Scientist: The binder, a nanobody, covers a mostly helical surface of the Pseudomonas recombination protein NinG. Both chains are numbered sequentially, without antibody numbering.

Target: MQGAGPGRTPGDQGVRKEKLKSRADHLKDAEKAVRDYRCNYELSIGSGCISCGQSQEEIRAAQDWTVGGAFDAGHFMGKGARPELRLTPSNIWLQCQACNSGSYMHARKGYTVSQGFRTGLIARIGLEAVEALEADHEPRKYTVEELKAITAEYRAKTRELKKGEAA

Starting binder: QVQLVESGGGLVQAGGSLRLSCAASGITFILKFMGWYRQAPGKERELVAGIDSAIDTTYYADSVKGRFTISRDNAKNTVYLQMNSLKPEDTAVYYCAAARRRLSPDAYWGQGTQVTVSS

Predicted complex (target, then binder):
């Protein structure tokens, strides 16, 4: 006479693990998916580090060992101060590991890493686009379903990029 | 190989509208910027409007803001320029371009389509 299974509700499927992730975990997954696409796209088109300006070849040649990789994607407007831009692809750009970790030894021509980032971004998208991004305070609140959709979308974009197939 | 074919140009009176189309073939996944440039006689080619799909960003020249709208149909690999409230100063050859980013030195160009705006 065991009438109740493990806490079932209408629409329960995959019962054990499908709904254990928090919204925060889904947000992290979505951010990683966007960052992975932005990083891979910029690498595929030959971009150097947005902050210090070094080429991909220069960055790889300077690395003595490969723990953590040579590149990552960084936020122009930090996700702590500007959470509304956390998933915005124009806010996410390729950096070498040193600049992404905040090493000021790699600053562009006496600039801090942040100043180098802005200078590099202006060179890529123009001053007006950078200023529009800085001024964009539109709230962006995502449901779990929206976050899962963003994750799937950007993982698909990264897969298509790596295949090199015509669209 | 990448090919860009413009259409929709022509002669129109001031205040009128035109819709330009640019059909792209051979587009690769690394050509995420598409845009419209124009060149009037004796002037340098200038960006009119552009879409960068890698960063979901659009660009407009100040002279066309509020009058022109760029859009892209990804299923057809086609970019459109809706030109409203046309002025004689908009008279130019309009070129479609595809590139890795807006300020990339390596762009593919269409043949151009003439837009003439008469008073």
């Amino acid at each position: 006479m065991q009438g109740a299974g493990p806490g079932r509700t209408p629409g329960d499927q995959g019962v054990r693990k499908e709904k254990l992730k928090s919204r925060a975990d889904h947000l992290k997954d979505a951010e990683k998916a966007v960052r992975d696409y932005r990083c891979n796209y910029e690498l595929s088109i030959g971009s150097g580090c947005i902050s210090c300006g070094q080429s991909q070849e220069e960055i790889r040649a300077a690395q003595d060992w490969t723990v953590g990789g040579a590149f990552d994607a960084g936020h122009f407007m930090g996700k702590g101060a500007r959470p509304e831009l956390r998933l915005t692809p124009s806010n996410i750009w390729l950096q070498c590991q040193a600049c992404n970790s905040g090493s000021y030894m790699h600053a562009r021509k006496g600039y801090t890493v942040s100043q180098g980032f802005r200078t590099g971004l202006i060179a890529r998208i123009g001053l007006e686009a950078v200023e529009a991004l800085e001024a964009d305070h539109e709230p962006r609140k995502y449901t779990v379903e929206e976050l899962k959709a963003i994750t799937a979308e950007y993982r698909a974009k990264t897969r298509e990029l790596k295949k090199g197939e015509a669209a | 190989q990448v090919q860009l074919v413009e259409s929709g140009g022509g002669l129109v009176q001031a205040g009128g509208s035109l819709r330009l189309s640019c059909a792209a073939s051979g587009i690769t996944f690394i050509l995420k910027f598409m845009g419209w440039y124009r060149q009037a006689p004796g002037k340098e080619r200038e960006l009119v409007a552009g879409i960068d799909s890698a960063i979901d960003t659009t660009y407009y020249a100040d002279s066309v803001k509020g009058r022109f709208t760029i859009s892209r149909d990804n299923a057809k690999n086609t970019v459109y320029l809706q030109m409203n409230s046309l002025k004689p100063e908009d008279t130019a050859v309009y070129y479609c371009a595809a590139a890795r980013r807006r300020l990339s030195p390596d762009a593919y160009w269409g043949q151009g389509t003439q837009v003439t705006v008469s008073s």

What kind of evidence do we have?

Colleague: Every complex is modeled and every binding outcome is a prediction from those models, not a measurement.

Scientist: The first trial combines L31W and K32R in CDR1 with S53K in CDR2. What happens?

Colleague: Predicted affinity is much lower. Position 32 still touches the target's Tyr41 but loses its backbone hydrogen bond to it, and binder Ile30 leaves target Ile45. Trp31 finds no steady partner, while Lys53, like the serine, only grazes target Lys157. No single change can be blamed, and the starting design stays.

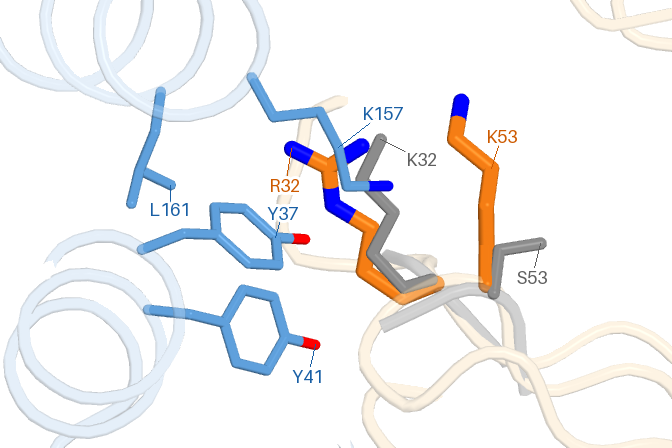
K32R and S53K near target Tyr41 and Lys157, with old side chains gray, new ones orange and target residues blue. In every panel, a dashed line is a polar contact in that particular model; only those that persist from model to model count as bonds in the text.

Scientist: What about F29I in CDR1?

Colleague: Predicted affinity is about the same, so Phe29 stays. The phenylalanine rests against target Leu161, Gly164 and Glu165, and the isoleucine against Glu160 and Leu161. The ring seems dispensable.

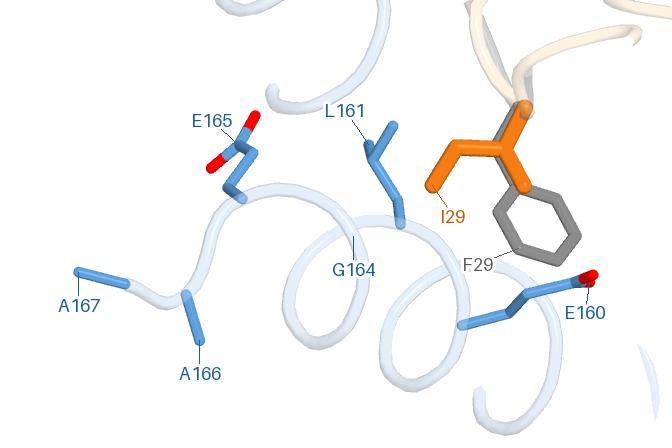
F29I beside target Glu160, Leu161, Gly164 and Glu165.

Scientist: And K32P?

Colleague: It is predicted to diminish binding and is dropped. Proline touches target Tyr41, but the backbone hydrogen bond disappears, plausibly because proline has no amide hydrogen to donate. Binder Phe29 also loses target Glu165.

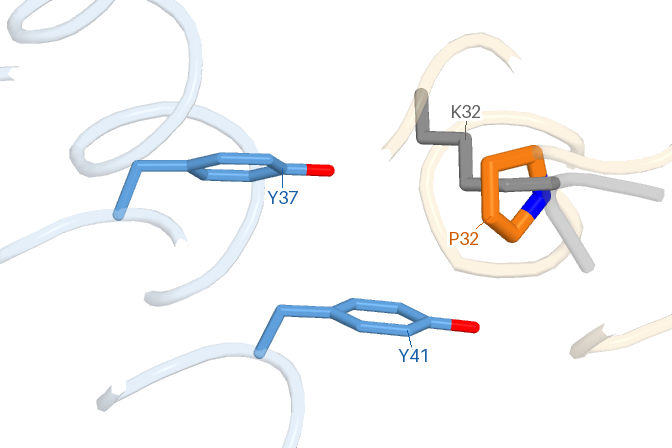
K32P beside target Tyr37 and Tyr41.

Scientist: How does I30T fare, in the same loop?

Colleague: Predicted binding is essentially unchanged, and Ile30 remains. Threonine, similarly branched, preserves both the backbone hydrogen bond to target Tyr41 and the contact with Ile45.

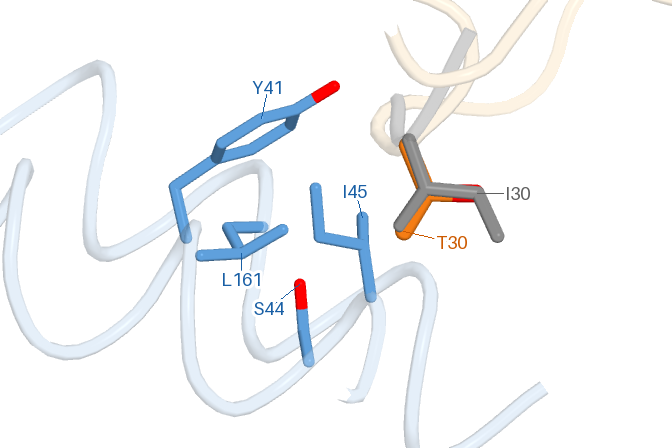
I30T near target Tyr41, Ser44 and Ile45.

Scientist: What does R101S do in CDR3?

Colleague: It is predicted to boost binding and is carried forward. The arginine has a salt bridge with target Glu42 and a hydrogen bond to Ser47, but also presses against the positively charged Arg124. Serine merely brushes Arg124. Relieving that repulsion may outweigh the lost bonds.

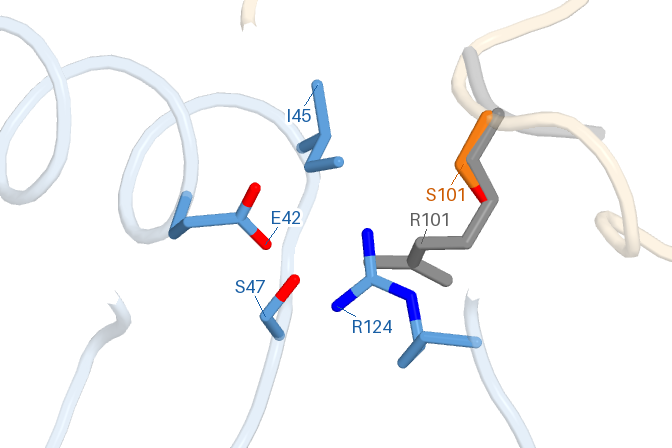
R101S among target Glu42, Ser47 and Arg124.

Scientist: And I55H in CDR2?

Colleague: Predicted affinity is far lower, so Ile55 stays. It nestles among target Arg38, Pro89, Ser90 and Trp93, whereas the histidine variant cannot be placed reliably. A flat, polar ring probably fits poorly in this partly hydrophobic site.

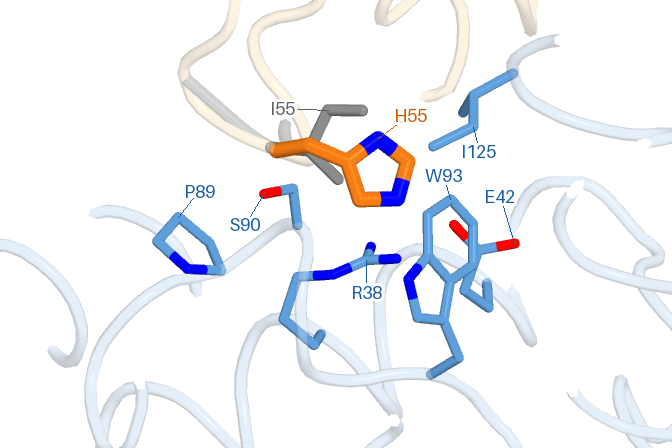
I55H laid onto the earlier design's pose, near target Arg38, Pro89, Ser90 and Trp93.

Scientist: Suppose I55T, D56I and Y59M come together in CDR2?

Colleague: They are predicted to diminish binding sharply and are discarded. In the best design so far, Ile55 fills that site, Asp56 touches target Pro89 and hydrogen-bonds to Tyr154, and Tyr59 skims target Ile125 and Ala129. The variant's placement is uncertain. Losing Ile55 could matter again, but this trial doesn't isolate it.

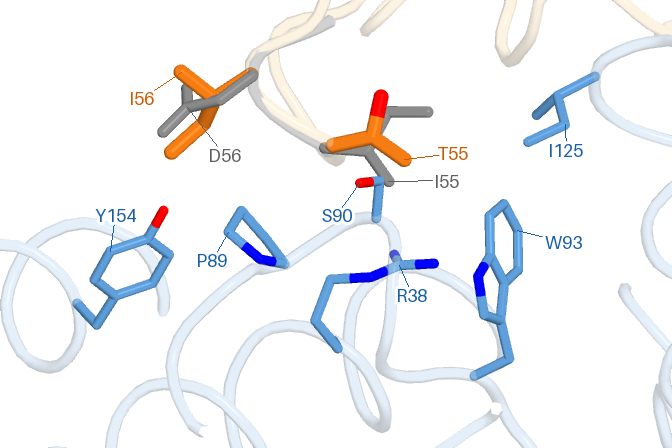
I55T and D56I laid onto the earlier design's pose, near target Pro89, Trp93 and Tyr154.

Scientist: What about I30S with R102P and L103G in CDR3?

Colleague: Predicted affinity is much lower, and none is kept. Beforehand, Ile30 engages target Tyr41 and Ile45, Arg102 hydrogen-bonds to the backbone of target Ile125, and Leu103 lies against target Arg124. Afterward, no dependable binding arrangement emerges. Adjacent proline and glycine might reshape CDR3, though any of the changes could contribute.

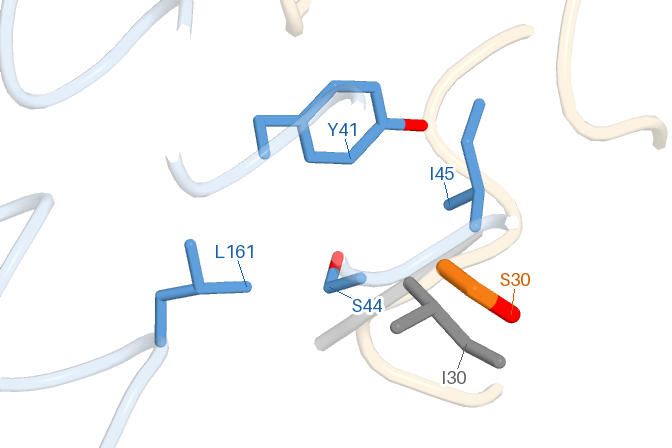
I30S near target Tyr41, Ser44 and Ile45.

Scientist: And L103Y alone?

Colleague: Predicted affinity is higher, making this the best design so far. Tyrosine keeps leucine's contact with target Arg124 and reaches Ile125, so its broad ring probably covers this patch better. Binder Tyr59 also settles against Ile125, and Phe29 trades target Glu165 for Glu160.

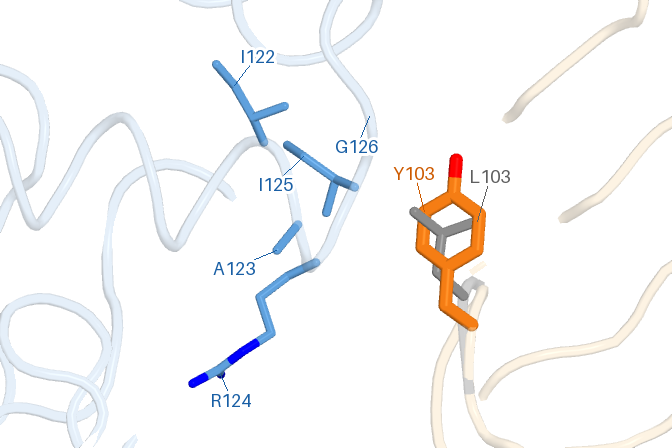
L103Y beside target Arg124 and Ile125.

Scientist: How about I30R, T57I and R100P, one in each CDR?

Colleague: Together they are predicted to boost binding, and all are carried forward. Arg30 adds target Ser44 to the contacts with Tyr41 and Ile45. Ile57 sits against target Ser90, which threonine hardly reaches. Pro100 retains the Ile45 contact and the backbone hydrogen bond to Tyr41, presumably through its carbonyl. Binder Tyr59 swaps packing against target Ile125 for a hydrogen bond to its backbone, while Arg102 loses its own. The credit can't be divided.

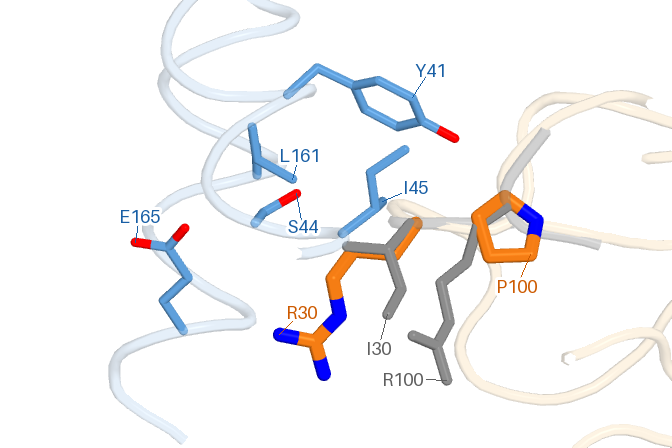
I30R and R100P near target Tyr41, Ser44 and Ile45.

Scientist: What follows from F29L, A54I and I57T?

Colleague: Predicted affinity is far lower, so they are set aside. The original residues meet the target's Leu161 patch, Tyr41 and Ser90 respectively, but the variant has no trustworthy placement. Ile54 might crowd Tyr41, although the contacts can't settle the cause.

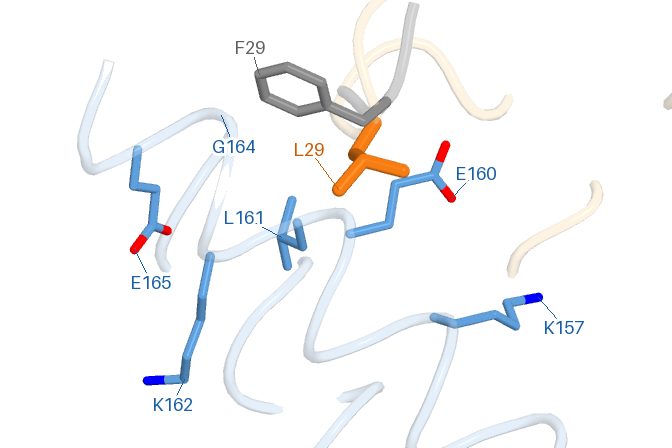
F29L laid onto the earlier design's pose, near target Glu160, Leu161 and Gly164.

Scientist: And F29Q by itself?

Colleague: Predicted affinity holds about level, and Phe29 stays. Glutamine keeps target Glu160 and Leu161, losing Gly164. Even a polar side chain apparently serves here.

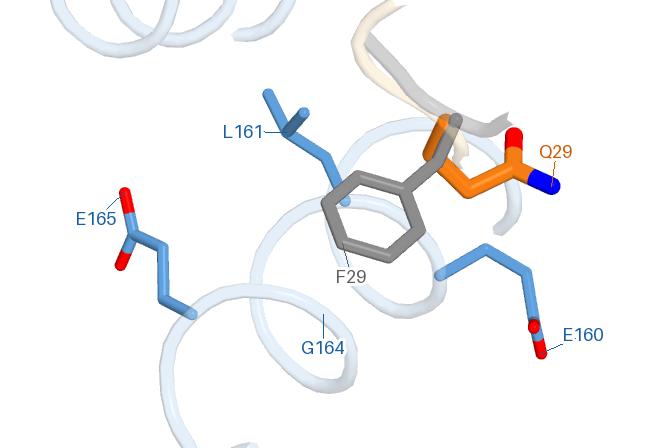
F29Q beside target Glu160, Leu161 and Gly164.

Scientist: What if R30S comes with A99K and P100R?

Colleague: That combination is predicted to diminish binding and isn't adopted. Ser30 keeps the backbone hydrogen bond to target Tyr41 but loses Ser44 and Ile45, perhaps because it is too short. Lys99 lacks even alanine's faint contact with Tyr41, while Arg100 makes the same contacts as proline. Their separate effects are unknown.

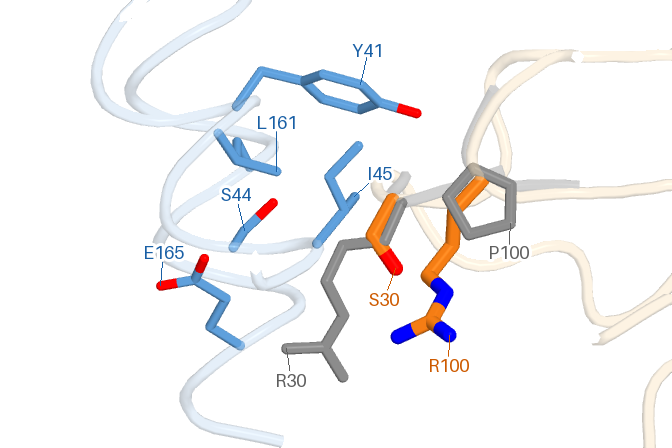
R30S and P100R near target Tyr41, Ser44 and Ile45.

Scientist: What does K32A do?

Colleague: It leaves predicted affinity about the same, so Lys32 stays. Alanine still touches target Tyr41 and keeps the backbone hydrogen bond, while binder Ala54 gains target Tyr37. Lysine's length and charge seem unnecessary.

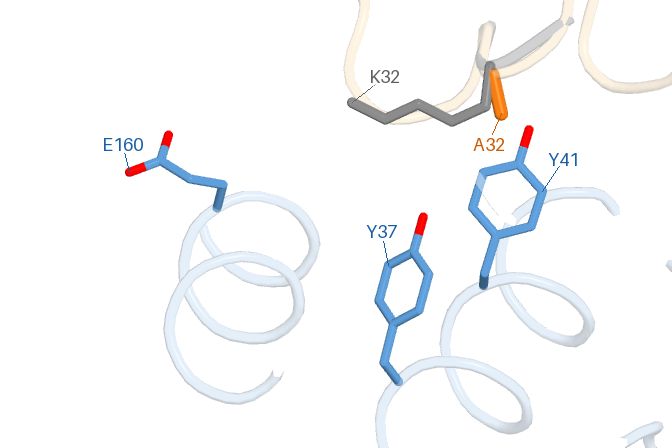
K32A beside target Tyr37 and Tyr41.

Scientist: And K32P on the best design so far?

Colleague: Here it is predicted to diminish binding greatly, and it is dropped. The backbone hydrogen bond to target Tyr41 vanishes again, and binder Arg30 loses target Ser44, although Ala54 gains Tyr37. The contrast with alanine suggests that the backbone is what matters.

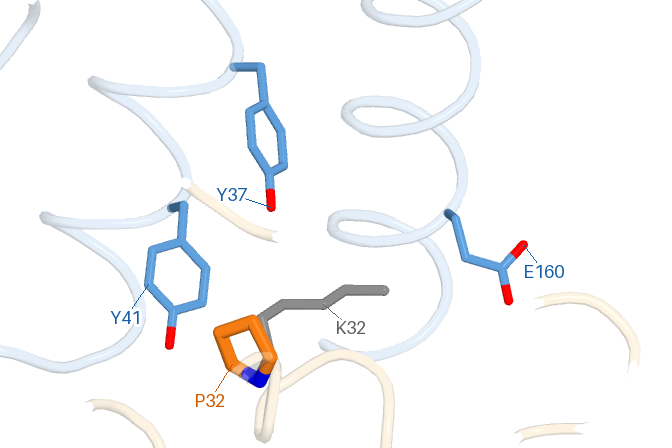
K32P beside target Tyr37 and Tyr41.

Scientist: Which design is best overall?

Colleague: The one carrying I30R, T57I, R100P, R101S and L103Y. Its predicted affinity is far higher than at the start, and its interface is modeled with confidence.

Final binder: QVQLVESGGGLVQAGGSLRLSCAASGITFRLKFMGWYRQAPGKERELVAGIDSAIDITYYADSVKGRFTISRDNAKNTVYLQMNSLKPEDTAVYYCAAAPSRYSPDAYWGQGTQVTVSS

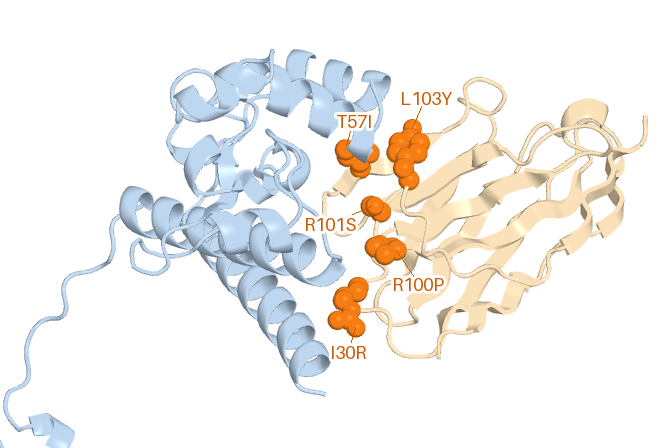
The final complex, with the target pale blue, the binder pale orange and side chains that differ from the start as orange spheres.

Scientist: So what does this target want from a binder?

Colleague: The predictions favor backbone hydrogen bonds to target Tyr41 from binder positions 30, 32 and 100, with side chains at 30 and 100 that reach target Ile45. They favor isoleucine at 55, against target Pro89 and Trp93, and tyrosine at 103, over target Arg124 and Ile125. A small, neutral residue suits 101. Arg30, Ile57 and Pro100 are supported only as a group, while position 29 tolerates varied chemistry. The predictions argue against proline at 32, histidine at 55, and arginine at 101, where it approaches the target's own positive charge.